# Designing a minibinder for a phospholipase D-like protein

The target is a phospholipase D-like domain-containing protein from Bacillales.

Target sequence: MSNRIIRSFGGSTVLRDYLVSLFVAEAMNPSPELYLISPFLSNSPLIENRNNQYTDVFPLIKSKTIYLSDILSTLAWKGVSVRVICDNDRDETKPLIDALYHQVKFRKLEQNHDKGLVSNNVFVHGSMNFTYSGIYLNKESLRTTTELSEINEALISFRQRWEESKII

Starting binder: DDDADDLEKKFKEKLKRLEKIFKDLYEKLAKNLQKLKEEDDDDVDSEAFLENQEEIFDVAMKKYVKRAKEFLKEAKEEDDD

The predicted pose of the binder on its target:
Amino acid sequence: MSNRIIRSFGGSTVLRDYLVSLFVAEAMNPSPELYLISPFLSNSPLIENRNNQYTDVFPLIKSKTIYLSDILSTLAWKGVSVRVICDNDRDETKPLIDALYHQVKFRKLEQNHDKGLVSNNVFVHGSMNFTYSGIYLNKESLRTTTELSEINEALISFRQRWEESKII
Amino acid sequence: DDDADDLEKKFKEKLKRLEKIFKDLYEKLAKNLQKLKEEDDDDVDSEAFLENQEEIFDVAMKKYVKRAKEFLKEAKEEDDD
């Protein structure tokens, strides 16, 4: 079974590399819905695109650097219902919300400490916030699974948290 | 027909480009895992991490190819009508 624990340490780009793989795969096989829960959230750079080599994956993005907002925007454009639970009072989060407000739904949930991402294709959870420091600087661990039973359980749980959350 | 053949050719070329993207991402992850392993003996499961990434890519590519084949079949059927 695909219940895997992935760990990284500061100074490594392993978490970024895994997230890029996950998002590229998601863009090629879009889910009906995707939930991202991260109390702290920022618009982190994820992909170097200097030669436009990602045009087939992110067709509307021509910039030299592809950011989290570009990825989420692409998924929404492909028909994914993208739903984000975060703390909207953070200065680093406001630019991401402003960039995506018309395409992506943002809510907040009080006293939430969970961090994760789930679609119909994958469930990722662990210690990492989706911030520059979480992806690039901190010592973090992620657990990931492609098992349908585990994905479905996570989707049920994240849908419940979405229903309990407040519109931003 | 020529239009359906052109569409299939464009799909095959796009598939090759996507396969290169996945290969490059796999190689980048493998390289960075090797660097992490050299700096920290506690990261012992690099192969499981790469296998997880391969599984994610394999599923995505298979479903992408399936959808593209269904699209090409529909395009040929519309030409016959």

All structures and shifts in binding described here are computed, and none has been checked by experiment.

## Design 1: K14S

Lys14, in the binder's first helix, lies against the target's Asp56. What does K14S do to predicted binding?

It makes little difference, so the starting binder remains the current lead. Ser14 hydrogen-bonds to Asp56, perhaps replacing one modest interaction with another.

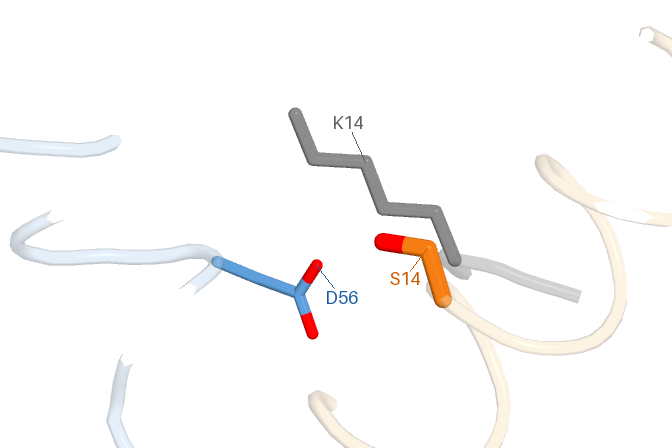
K14S beside the target's Asp56, with the old side chain gray, the new one orange and the target blue. These views use one predicted model apiece and draw its polar contacts as dashes; the text goes by what most predictions agree on, which may be fewer bonds.

## Design 2: F57H and K63R

In the binder's second helix, Phe57 rests on the target's Ser21 and Ala25, and Lys63 meets the target's Asn29. How do F57H and K63R fare together?

The design ranks about level with the current lead, which stays. His57 only grazes Ser21 and Ala25, while Arg63 still meets Asn29. The binder's Phe22 now reaches Ala25, which may offset the looser fit.

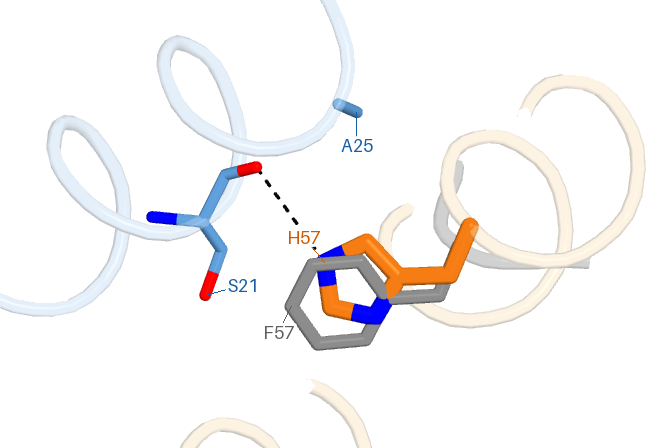
F57H with the target's Ser21 and Ala25.

## Design 3: D40V

The binder's Asp40, in the first helix, just brushes the target's Phe9. What follows from D40V?

Computed binding holds steady, and the change is dropped. Val40 settles against Phe9, a reasonable nonpolar pairing, but this loop contact seems to add little.

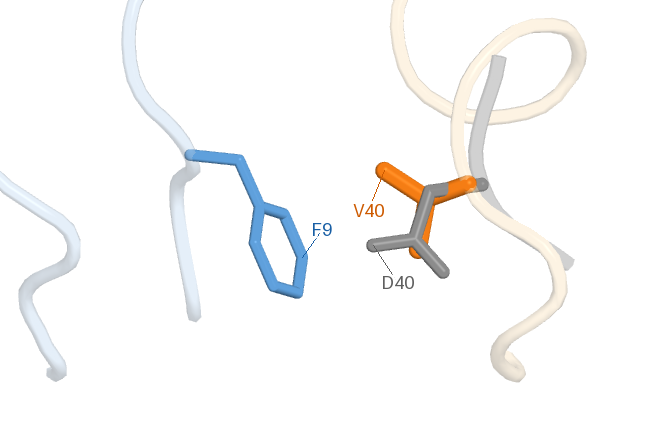
D40V with the target's Phe9.

## Design 4: F49M

Phe49, in the binder's second helix, contacts the target's Ile6 and Tyr18. How does F49M rank?

It ranks about the same and is not kept. Met49 touches both residues, although the binder's Asn52 loses contact with the target's Arg4. A flexible nonpolar chain can apparently stand in for the ring.

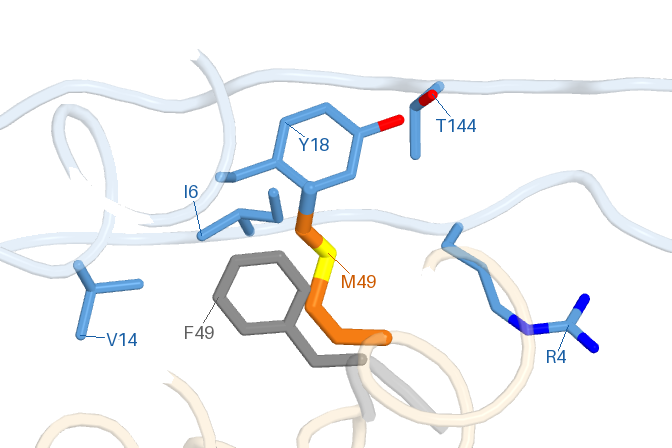
F49M among the target's Arg4, Ile6, Val14, Tyr18 and Thr144.

## Design 5: L25F and E51D

The binder's Leu25, in the first helix, sits against the target's Val20 and Val24, while Glu51, in its second helix, has no lasting target contact. What happens with L25F and E51D?

Computed binding goes down sharply, and both are discarded. Phe25 keeps the valines and adds the target's Tyr54, and the binder's Arg17 presses against the target's Asp56. These added contacts do not explain the fall. The ring may be too bulky here, but the changes were not tried separately.

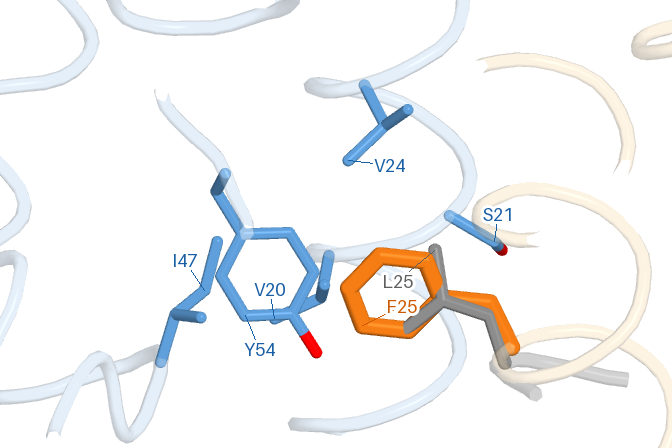
L25F with the target's Val20, Ser21, Val24, Ile47 and Tyr54.

## Design 6: N32W

Asn32, in the binder's first helix, hydrogen-bonds to the target's Thr13 and Asp17. Where does N32W leave the design?

It ends up roughly even with the current lead, so asparagine stays. Trp32 keeps a hydrogen bond to Asp17 and spreads over the target's Phe9, Ser12, Thr13 and Val14. The Thr13 bond disappears, and the binder's Leu33 leaves Val14, so gains and losses may cancel.

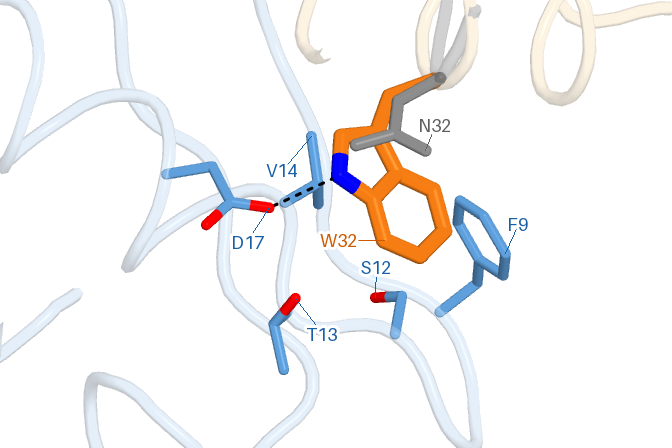
N32W, with the old binder overlaid on the new pose, near the target's Phe9, Ser12, Thr13, Val14 and Asp17.

## Design 7: N52Q

Asn52, in the binder's second helix, touches the target's Arg4 and hydrogen-bonds to its Tyr18. What is the effect of N52Q?

Predicted binding hardly moves, and the current lead stands. The longer Gln52 keeps Arg4, reaches the target's Thr146 and hydrogen-bonds to its Thr144 instead of Tyr18. This looks like an even exchange of polar partners.

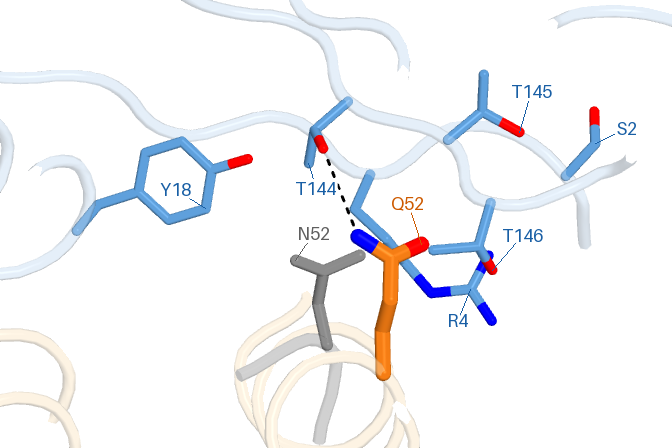
N52Q with the target's Arg4, Tyr18, Thr144 and Thr146.

## Design 8: F49V

The binder's Phe49 lays its ring against the target's Ile6 and Tyr18. How does F49V compare with the current lead?

It is predicted to bind more tightly and becomes the current lead. Val49 keeps the Ile6 contact, and the binder's Val44 now meets the target's Arg7. Since the longer methionine made no difference, a compact side chain may let the binder settle closer to this target strand.

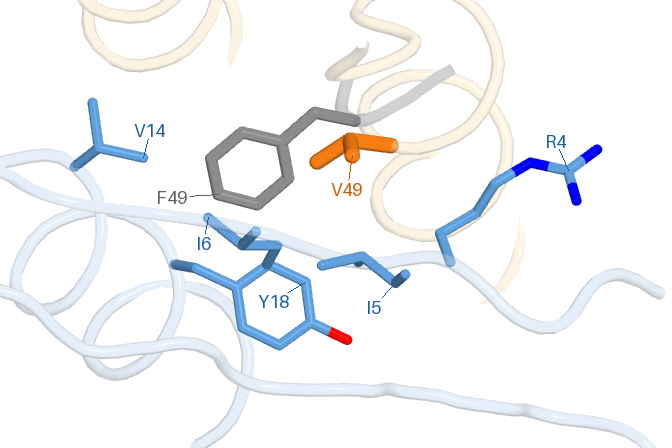
F49V with the target's Arg4, Ile5, Ile6, Val14 and Tyr18.

## Design 9: K16P

Lys16, in the binder's first helix, makes no sustained contact with the target. What does K16P do?

The ranking is essentially unchanged, and lysine is retained. Pro16 has no steady partner either. Proline usually disrupts helices, so this result is weak evidence that the fold would tolerate it.

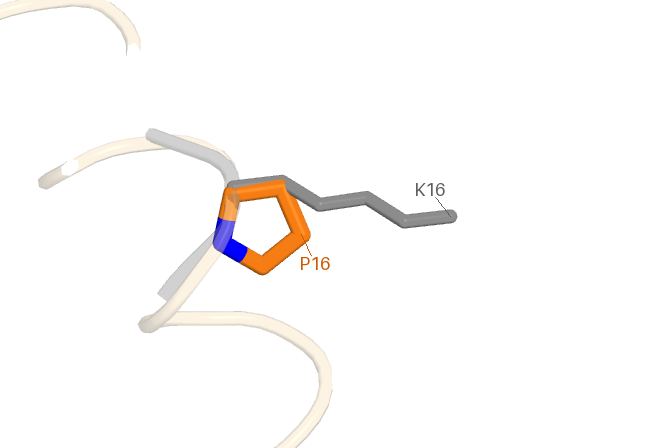
K16P, with no target residue close enough to draw.

## Design 10: K14D and K63R

The binder's Lys14 and Lys63 touch the target's Asp56 and Asn29, respectively. What comes of pairing K14D with K63R?

The design ranks far worse and is set aside. Arg63 keeps Asn29, but Asp14 puts a negative charge beside Asp56. Repulsion is a plausible cause, since uncharged Ser14 was tolerated, as was Arg63 in design 2, though neither change was tried alone.

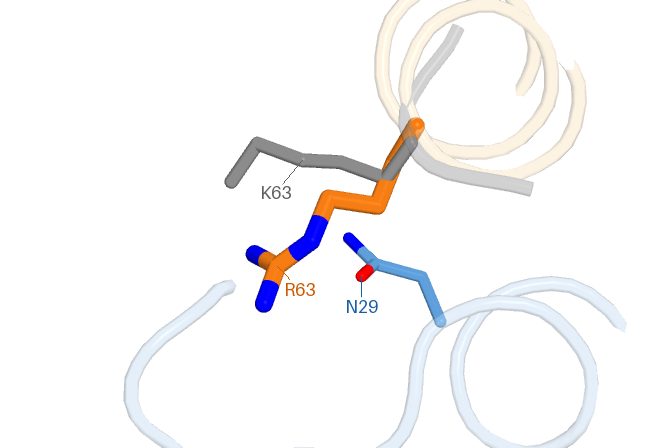
K63R with the target's Asn29.

## Design 11: I21L and D40G

In the current lead's first helix, Ile21 contacts the target's Tyr54, and Asp40 rests on the target's Phe9. How does computed binding respond to I21L and D40G?

It stays about where it was, and neither change is adopted. Leu21 preserves the Tyr54 contact, Gly40 lets go of Phe9, and the binder's Leu25 slips off the target's Val20. As with valine, position 40 appears to matter little.

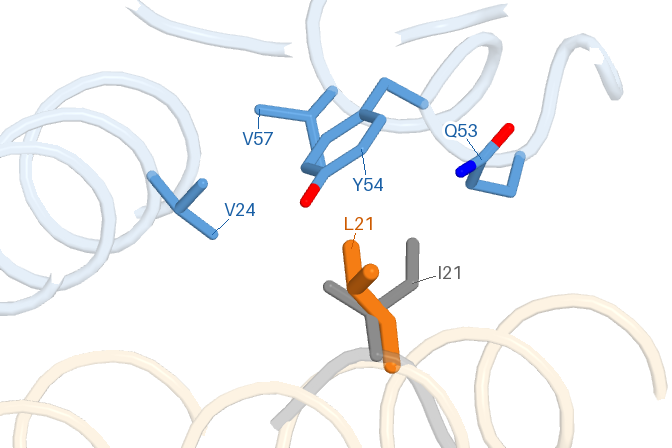
I21L with the target's Val24, Gln53, Tyr54 and Val57.

## Design 12: L25Q and E55F

The binder's Leu25 covers the target's Val20 and Val24, while Glu55, in the binder's second helix, skims the target's Met1 and Thr146. What is predicted for L25Q with E55F?

The design is predicted to bind much more weakly, so the current lead stays. Gln25 keeps Val20 and hydrogen-bonds to the target's Tyr54 but loses Val24, while Phe55 leans on Thr146. Burying a polar amide beside valines may be costly, although Phe55 could share the blame.

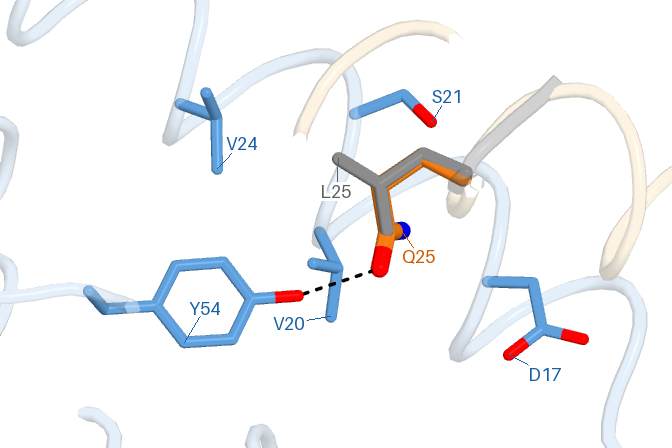
L25Q with the target's Asp17, Val20, Ser21, Val24 and Tyr54.

## Design 13: F22L and N52Q

Phe22, in the binder's first helix, touches the target's Val24, and the binder's Asn52 lies against the target's Tyr18 and hydrogen-bonds to it. How do F22L and N52Q rank together?

Computed binding goes up, and both join F49V in the current lead. Leu22 contacts the target's Met28, as the binder's Ala60 now does. Gln52 lies along the target's Tyr18 and Thr144 and hydrogen-bonds to its Thr146, while the binder's Val44 leaves the target's Arg7.

The smaller leucine may improve the fit around Met28. However, N52Q was neutral only in a design lacking Val49, and F22L was never tried alone, so the gain belongs to the pair.

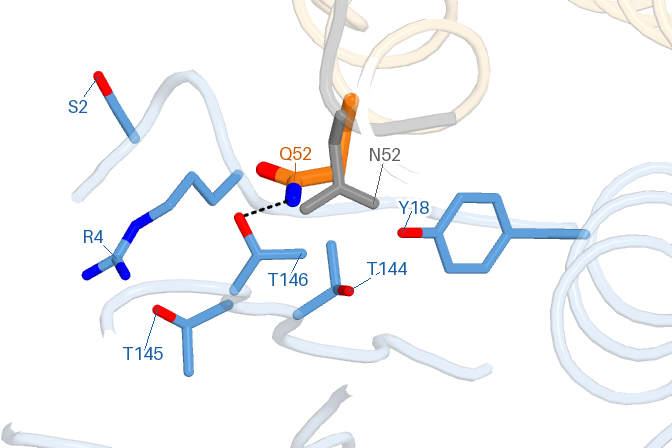
N52Q beside the target's Tyr18, Thr144, Thr145 and Thr146.

## Design 14: L22N and M61I

The binder's Leu22 and Met61, one on each helix, both contact the target's Met28. What happens with L22N and M61I?

This design ranks worse and is not carried forward. Ile61 still meets Met28, but Asn22 has no stable partner, and the binder's Leu18 and Leu25 lose the target's Asp56 and Val20, respectively. The binder's Phe57 gains the target's Val24 and Met28. A polar residue at 22 may loosen the first helix's hold, though M61I could contribute.

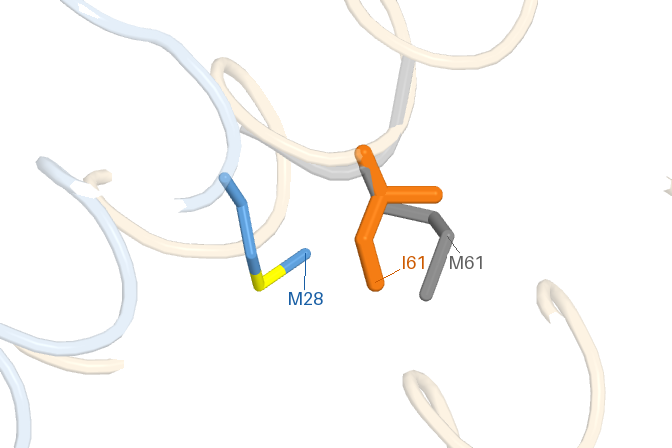
M61I with the target's Met28.

## Design 15: K35E and E39A

Neither Lys35 nor Glu39, in the binder's first helix, consistently touches the target. What do K35E and E39A do?

They leave computed binding much the same, and the current lead is kept. Neither new side chain engages the target, which probably explains why their charges matter little.

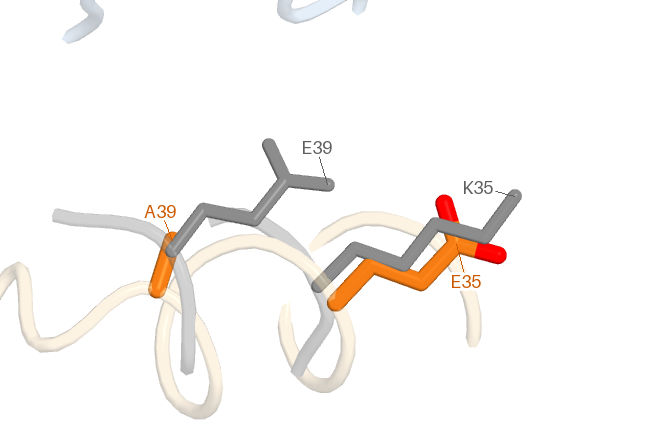
E39A and K35E, with no target residue near enough to show.

## Design 16: N32S

The binder's Asn32 forms hydrogen bonds with the target's Thr13 and Asp17. How does N32S fare?

It roughly ties with the current lead and is not taken up. Ser32 keeps the Asp17 bond and touches the target's Val14. Asparagine, tryptophan and serine all bond to Asp17, which may be why they rank alike.

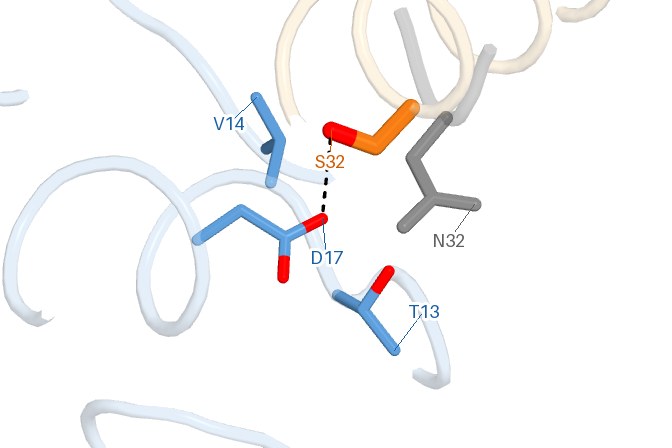
N32S with the target's Thr13, Val14 and Asp17.

## What the predictions favor

The best overall is design 13, which carries F22L, F49V and N52Q, ranks better than the start and has a confidently predicted interface.

Final binder: DDDADDLEKKFKEKLKRLEKILKDLYEKLAKNLQKLKEEDDDDVDSEAVLEQQEEIFDVAMKKYVKRAKEFLKEAKEEDDD

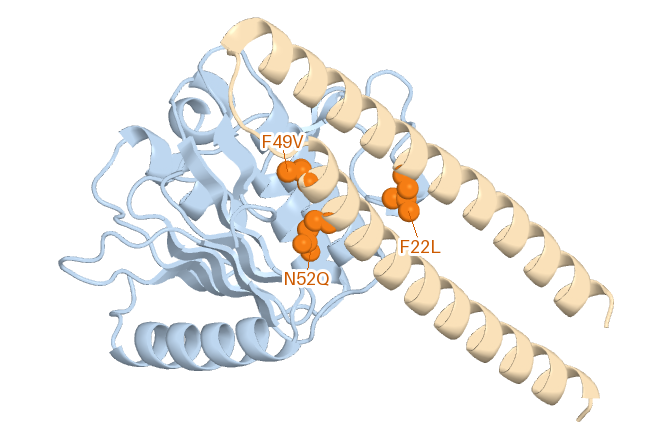
The final complex, with the target pale blue, the binder pale orange and side chains that differ from the start as orange spheres.

The predictions favor nonpolar side chains along the target's helix from Val14 to Met28. The binder supplies Leu22, Leu25, Leu29, Leu33 and Leu36 from its first helix, and Ala60 and Met61 from its second. Moderate size seems to suit this surface: valine at binder position 49 outranks phenylalanine beside the target's Ile6, and leucine at 22 does so when paired with Gln52.

Polar contacts border this core. The binder's Arg17 forms a salt bridge with the target's Asp56, while binder residues Asn32, Gln52, Gln53 and Arg67 hydrogen-bond to the target's Asp17, Thr146, Ser21 and Met28 backbone, respectively. Binder positions 32 and 40 accept varied side chains, and extra contact there brings no predicted gain.

The warnings all come from paired changes and are therefore tentative. The predictions favor keeping leucine at binder position 25 over an aromatic or polar residue, keeping position 22 nonpolar, and avoiding a negative charge at position 14, next to the target's Asp56.